# Mutating an antibody Fv against a DUF559 protein

The target is a DUF559 domain-containing protein from Labrys.

Target sequence: MEDPRPYRYSSRKFARERRRLMTKSESMLWWELRSGGVGVKFRRQMPIGPYTVDFASHEVALVVEVDGRTHENEEAAAYDRERQAWLERQGWRVLRLPDDLVIGSLQLAVDRIKAPCVRLTK

Starting Fv, with VH and VL each numbered sequentially: VH: EVQLVESGGGLVQPGGSLRLSCAASGFTISDYGIHWVRQAPGKGLEWVGWINGQFDIKNYADSVKGRFTISADTSKNTAYLQMNSLRAEDTAVYYCAREREYDYGSDRDDQDLEYWGQGTLVTVSS VL: DIQMTQSPSSLSASVGDRVTITCRASQDIEEYLAWYQQKPGKAPKLLIYSADTLASGVPSRFSGSGSGTDFTLTISSLQPEDFATYYCQQDYLQPLTFGQGTKVEIK

Predicted starting complex, target first:
Amino acid sequence: MEDPRPYRYSSRKFARERRRLMTKSESMLWWELRSGGVGVKFRRQMPIGPYTVDFASHEVALVVEVDGRTHENEEAAAYDRERQAWLERQGWRVLRLPDDLVIGSLQLAVDRIKAPCVRLTK
Amino acid sequence: EVQLVESGGGLVQPGGSLRLSCAASGFTISDYGIHWVRQAPGKGLEWVGWINGQFDIKNYADSVKGRFTISADTSKNTAYLQMNSLRAEDTAVYYCAREREYDYGSDRDDQDLEYWGQGTLVTVSS
Amino acid sequence: DIQMTQSPSSLSASVGDRVTITCRASQDIEEYLAWYQQKPGKAPKLLIYSADTLASGVPSRFSGSGSGTDFTLTISSLQPEDFATYYCQQDYLQPLTFGQGTKVEIK
């Protein structure tokens, strides 16, 4: 089937449009993670329970999030804490990377991802 | 129409250098992963490396790492393979290839190669 | 690196025959497997991606199956134009690796 490449809504879904709208930092990091760039397979925009995470590797149970903005209020901060706590209760480790780290020092961001990938062998 | 055209192949002595070009048309080269794949005479396909021109991200097969460099020039819509310290075992037809259209709505990271150039022959011989 | 092993290395078959080529990966690659056809003097042509999805313009007599480590390319009714060498390729992890190829000869 044809898979259109405009960054506009199709009748297919708002969910696909959301996946298409990667930030610059997310795009930079994804291209490093693609095809097992850190030695394990990652998926992007992966649903885990009631949440969707930026990147995840089931092989090493690692979630990687790029934090593109500070929380504007306590409600948003509480949501993020509960989300992370829920993921951790399910056995996922959560690594958060600042947006400006990814843009400014991509190799350092990648190195931080590699460390937890080495600890788990399958 | 998507096209890739390799050029720059030829005869070179062991230890020499050669630069191959992959001229692209019908798409902007920096928007896609561009791969180099080689095929020794009568042999199978061997991945050489790739570049993502958007962020200048590169990777290479171990057999060429340190000797080969992939680059791209967006103003000429062309990718390059700089080959140094050439050896007889580098003798091959060299193809450049573009990944299938990436589906940004997908969680997949496929790198299957949909468009290929015609290839250019590199012969490393005394 | 992930090694890809094809079987057989070559085969001869008649027009109309069902042809099956297998490819085995040295580790689980899920469905990250492509098949290419290459005719003499030509670049490879993508036939199948994601193990079982037909590339655009590829005749329906070609099909792919498998996941994990064992994969199969099937040509349901071999045609004269199917004389070629076929390669599998994993795109699970870099470096991308190809099987050694299977030469199909028409008799």

All structures and binding effects described here are predicted by computation, not measured in a laboratory.

## Tyrosine in place of VH Glu99

Predicted affinity is lower with this mutation than in the starting design. VH Glu99 forms a salt bridge with target Arg34, which a neutral tyrosine cannot reproduce. The missing charge is a plausible cause, although the candidate yields no reliable binding pose to inspect. Glutamate stays.

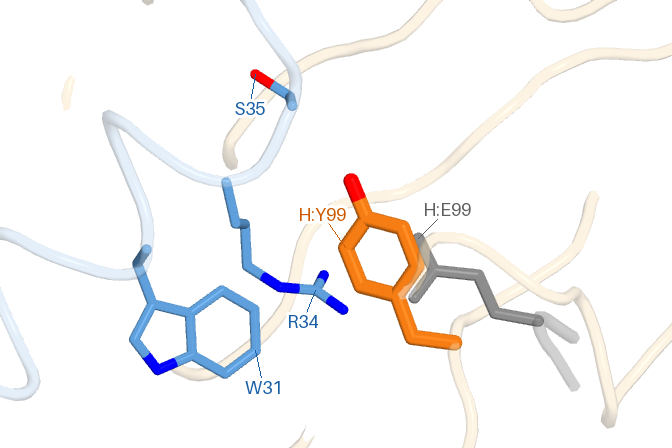
Tyrosine (new, orange) in place of VH Glu99 (old, gray), with target Trp31, Arg34 and Ser35 in blue. In every panel, a dashed line is a polar contact in that particular model; a bond that most other predictions lack is treated as absent in the text.

## Leucine in place of VH Glu99, aspartate in place of VH Tyr104, glutamate in place of VL Tyr92

This combination is predicted to be severely damaging, so the starting design stands. It removes the same salt bridge and two aromatic rings: VH Tyr104 lies against target Arg5 and Tyr7, and VL Tyr92 against target Lys41. The new contacts are uncertain, and the blame cannot be divided.

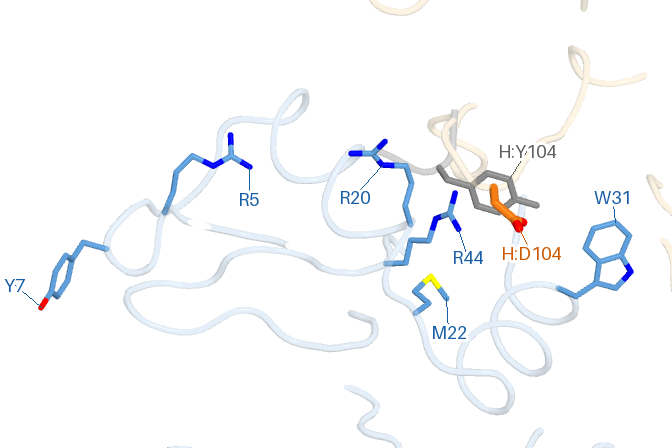
Aspartate in place of VH Tyr104, with target residues including Arg5, Tyr7 and Arg44.

## Glutamate in place of VH Asp109, aspartate in place of VL Tyr92

Predicted affinity is far lower, and neither mutation is kept. VH Asp109 rests against target Trp30 and Arg34, hydrogen-bonds to the Ser35 backbone and pairs with Lys41. A longer acid may fit poorly here, while aspartate at VL 92 removes a ring beside that lysine. Without a dependable pose, both explanations remain tentative.

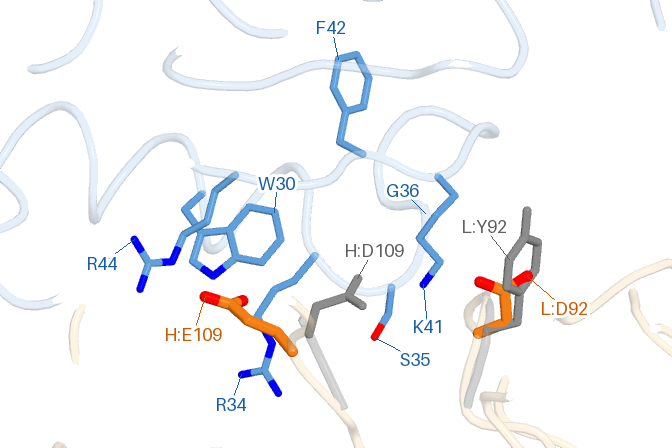
Glutamate in place of VH Asp109 and aspartate in place of VL Tyr92, overlaid on the earlier pose near target Trp30, Arg34 and Lys41.

## Proline in place of VH Tyr102, phenylalanine in place of VL Tyr32

The pair is predicted to be advantageous and gives the best design so far. VH Tyr102 hydrogen-bonds to target Trp30 and Arg44, whereas proline only grazes Arg44. VL Phe32 stays against target Lys41 and trades a hydrogen bond to Arg43 for packing.

The pose shifts, bringing VH Trp50 against target Arg34 and VH Asp107 against target Met46 and Pro47, while VH Tyr104 loses its backbone bond to target Arg44. New packing, perhaps with a stiffer loop, may outweigh the lost hydrogen bonds.

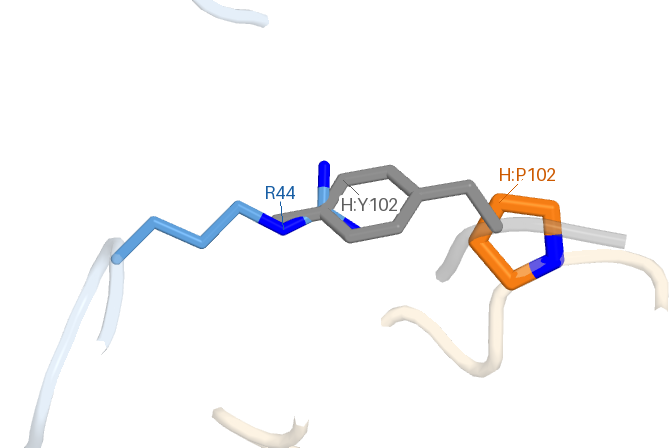
Proline in place of VH Tyr102 beside target Arg44, with the old binder overlaid on the new pose.

## Alanine in place of VH Asp112

Predicted affinity is higher, and alanine is carried forward. Neither side chain touches the target consistently, and the shifted pose loses packing of VH Trp50 with target Arg34 and VL Leu93 with target Lys41. The contacts do not explain the gain.

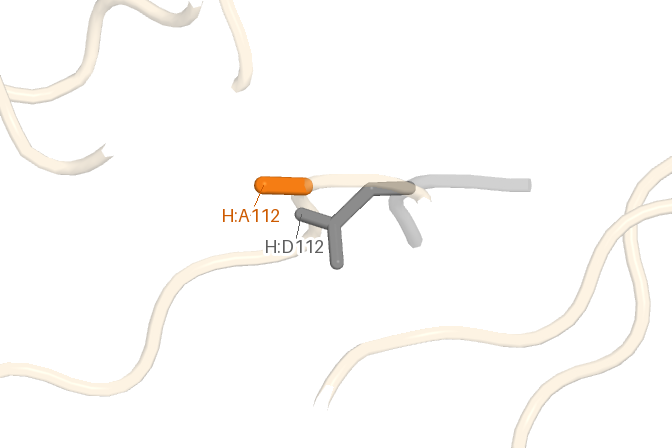
Alanine in place of VH Asp112, with no target residue near enough to draw.

## Leucine in place of VH Ile57, arginine in place of VH Gly105, glutamate in place of VH Asp107

These mutations are predicted to be damaging as a set and are dropped. VH Ile57 contacts target Trp31, Glu32 and Leu106, but leucine retains only Trp31. VH Arg105 brushes target Arg19, a like charge, and VH Glu107 preserves packing with target Pro47. VH Asn59 also loses its hydrogen bond to the target's Ser35 backbone. Reduced contact and charge repulsion may both contribute.

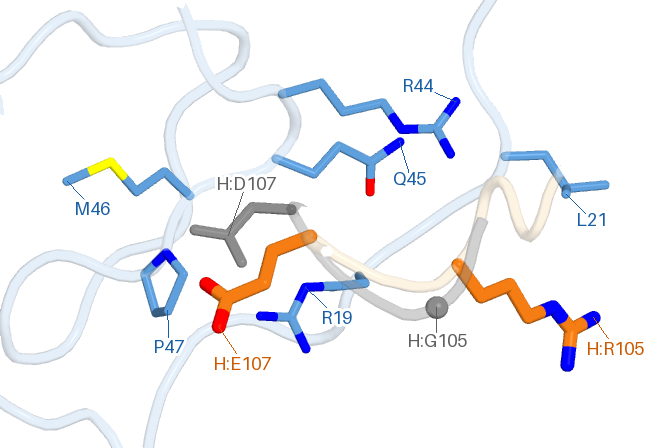
Glutamate in place of VH Asp107 and arginine in place of VH Gly105 near target Arg19 and Pro47, with the old binder overlaid on the new pose.

## Phenylalanine in place of both VH Tyr104 and VL Leu93

This candidate has lower predicted affinity than the best design so far and is set aside. The VH 104 ring moves from target Arg44 to Leu21, while VL Phe93 adds target Gly36 and Lys41 to the Val40 contact. However, VH Trp50 and Asn59 lose contacts with target Ser35, possibly costing more than the larger side chain adds.

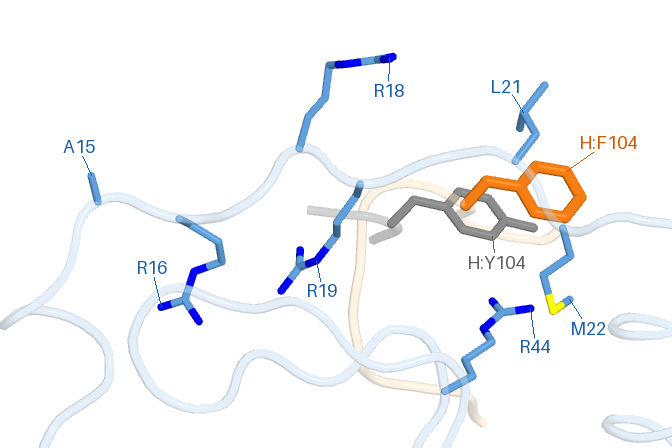
Phenylalanine in place of VH Tyr104, with target residues including Leu21 and Arg44.

## Glycine in place of VH Glu99, glutamine in place of VL Tyr92

Predicted affinity is much lower, and both original residues stay. The candidate gives up the acid paired with target Arg34 and the ring against target Lys41, and no trustworthy pose emerges. Both interactions may matter, though the VL Tyr92 mutation is not isolated.

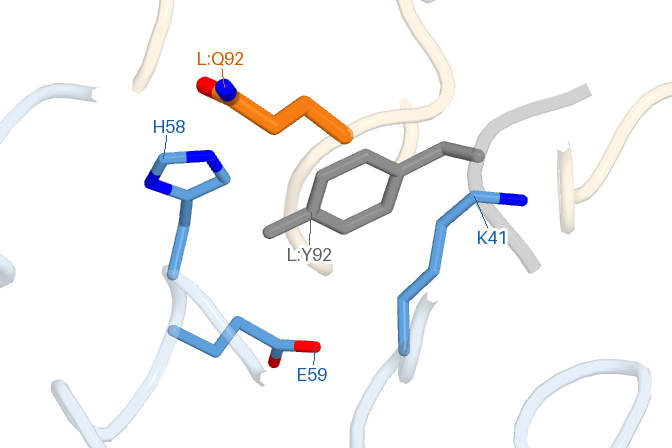
Glutamine in place of VL Tyr92, with target Lys41, His58 and Glu59.

## Tyrosine in place of VH Gln111, isoleucine in place of VL Gln94

Together these are predicted to be damaging, so neither is adopted. VH Tyr111 keeps the packing with target Arg34 and adds a hydrogen bond to Trp30. VL 94 exchanges packing with target Ser35 for a backbone hydrogen bond. The shifted pose gains contacts at target Arg19 and Arg43, but loses those of VH Trp50 and Asn59 with target Ser35 and of VH Asp107 with target Pro47. The losses may dominate.

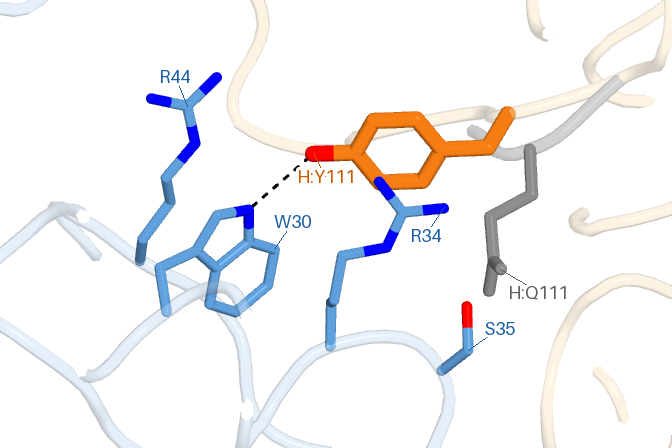
Tyrosine in place of VH Gln111 near target Trp30 and Arg34, with the old binder overlaid on the new pose.

## Serine in place of VH Asp31, glycine in place of VH Ile57

Far lower predicted affinity rules this candidate out. Either residue at VH 31 only skims target Trp31. Glycine at VH 57, however, loses the packing with target Trp31, Glu32 and Leu106, leaving a faint touch on Glu32. As the pose moves, VH Trp50 leaves target Trp31 and VH Phe55 leaves target Ser27. Lost hydrophobic packing probably outweighs the polar contacts gained by CDR-H3.

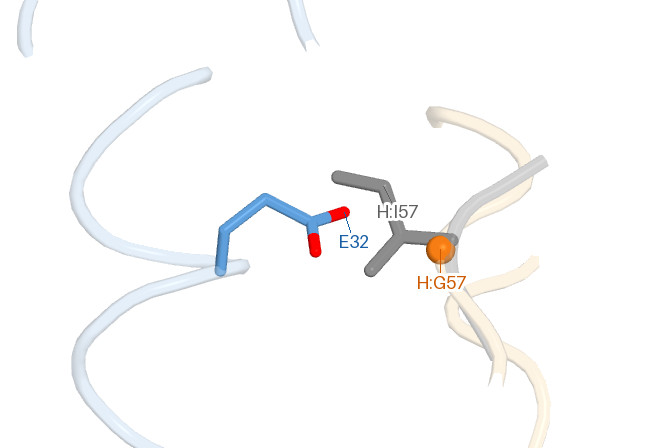
Glycine in place of VH Ile57 beside target Glu32, with the old binder overlaid on the new pose.

## Glutamate in place of VH Gln54, proline in place of VH Tyr104, aspartate in place of VH Gly105

Predicted affinity is higher, and all three enter the best design so far. VH 54 has no stable contact before or after. VH Pro104 replaces packing against target Arg44 with a backbone hydrogen bond. Where glycine has no lasting partner, VH Asp105 lies along target Arg16, Glu17 and Arg18, forms a salt bridge with Arg16 and hydrogen-bonds to Glu17 and Arg19.

In the shifted pose, the VH Ser106 and Asp107 backbones also bond to target Arg44, although some contacts go, including VH Ile57 with target Trp31. An acid plausibly suits this arginine-rich loop, but the gain belongs to the whole set.

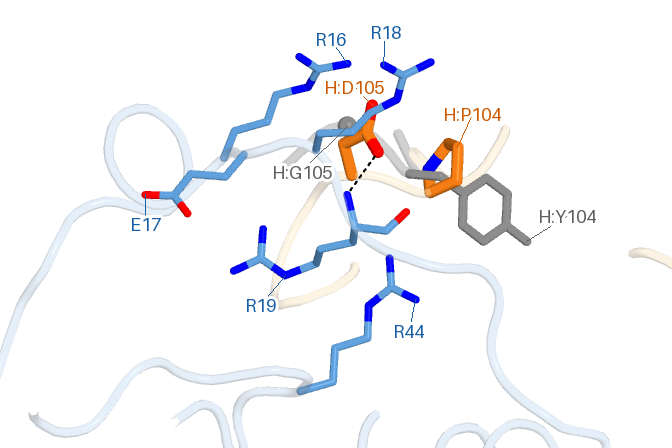
Proline in place of VH Tyr104 and aspartate in place of VH Gly105 near target Arg16 to Arg19 and Arg44, with the old binder overlaid on the new pose.

## Glutamate in place of VH Phe55

This single mutation is predicted to be highly damaging, and phenylalanine remains. Its ring covers Ser27, Met28 and Trp31 on a target helix, while the glutamate candidate has no credible pose. A carboxylate is costly to bury and probably a poor match for this largely nonpolar patch, however basic the surrounding surface.

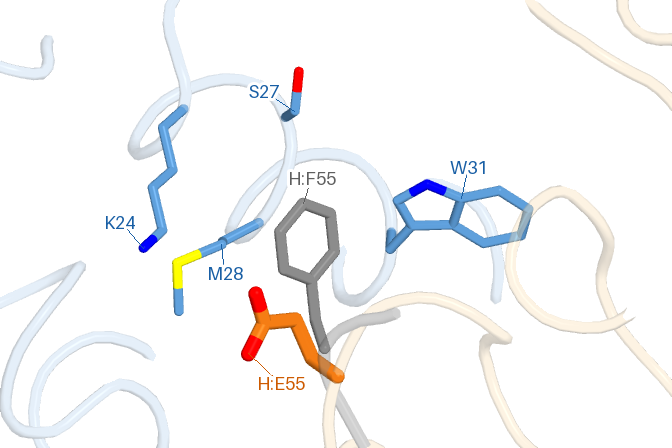
Glutamate in place of VH Phe55, overlaid on the earlier pose with target Lys24, Ser27, Met28 and Trp31.

## Asparagine in place of VH Ser106, tyrosine in place of VL Asp52, isoleucine in place of VL Leu93

Predicted affinity is lower, leaving the best design so far unchanged. The VH 106 backbone switches its hydrogen bond from target Arg44 to Arg19. VL 52 has no steady contact either way, and VL Ile93 adds target Gly36 to Gly39 and Val40. Despite gains elsewhere, the altered pose loses packing of VH Asp107 and Arg108 with target Arg43, plus the VH Asp107 backbone bond to target Arg44. Loosening this stretch may explain the decline.

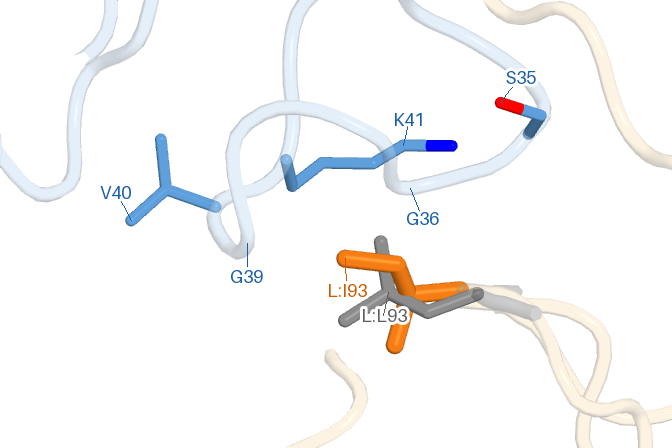
Isoleucine in place of VL Leu93, with target residues including Gly36, Gly39 and Val40.

## Aspartate in place of VH Arg108, leucine in place of VH Gln111, tyrosine in place of VL Phe32

The combination is predicted to be advantageous and is kept. VH Arg108 sits close to the like-charged target Arg43. Aspartate gives up a hydrogen bond to the target's Ser10 backbone, but forms a salt bridge with Lys41, bonds to the Ser35 backbone and lies against Arg12 and Trp30. VH Leu111 settles against target Arg34 and Ser35, which glutamine scarcely reaches, and the restored VL Tyr32 hydrogen-bonds to target Arg43. Better charge matching and packing may both help, though neither is tested alone.

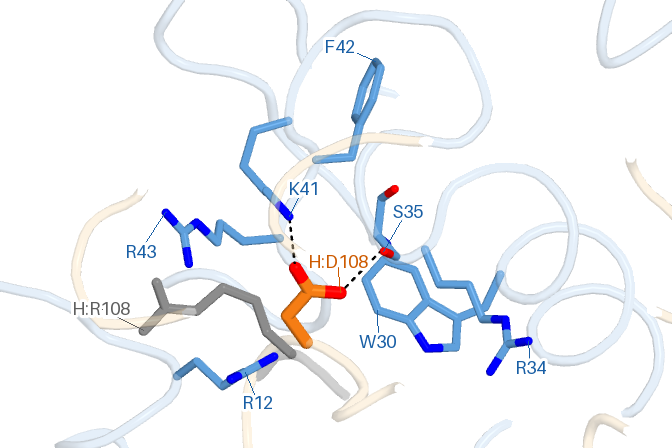
Aspartate in place of VH Arg108, with target residues including Arg12, Trp30, Lys41 and Arg43.

## The resulting design and what the target wants

This last candidate is the best overall, with far higher predicted affinity than the start. It carries VH Glu54, Pro102, Pro104, Asp105, Asp108, Leu111 and Ala112, while VL is back to its original sequence.

Final Fv: VH: EVQLVESGGGLVQPGGSLRLSCAASGFTISDYGIHWVRQAPGKGLEWVGWINGEFDIKNYADSVKGRFTISADTSKNTAYLQMNSLRAEDTAVYYCAREREPDPDSDDDDLALEYWGQGTLVTVSS VL: DIQMTQSPSSLSASVGDRVTITCRASQDIEEYLAWYQQKPGKAPKLLIYSADTLASGVPSRFSGSGSGTDFTLTISSLQPEDFATYYCQQDYLQPLTFGQGTKVEIK

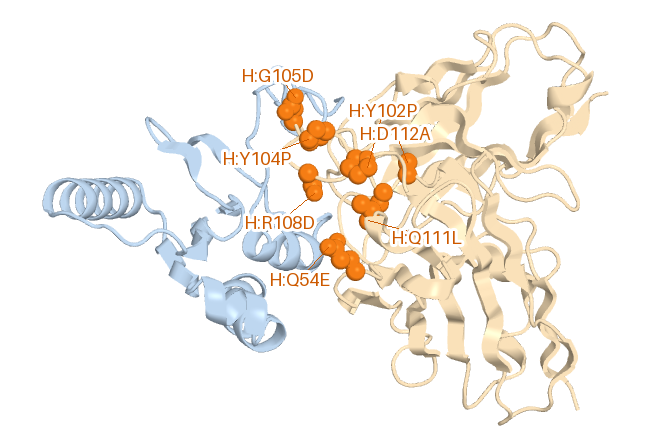
The final complex, with the target pale blue, the binder pale orange and side chains that differ from the start as orange spheres.

The predictions favor an acidic CDR-H3 against the target's basic loops: VH Glu99 and Asp109 pair with target Arg34, VH Asp107 with target Arg43, and VH Asp108 with target Lys41, while VH Asp105 hydrogen-bonds to target Arg19. They also favor a loop shape that offers backbone hydrogen bonds to target Arg44.

Around target Met28 and Trp31, the preference is for aromatic and branched hydrophobic side chains, supplied by VH Trp50, Phe55 and Ile57. The rings of VL Tyr32 and Tyr92 similarly cover target Lys41.

The predictions argue against an acid at VH 55 or removing the acid at VH 99. Less directly, because those mutations come in groups, they discourage shrinking VH Ile57, replacing VL Tyr92 or placing arginine at VH 105 or 108.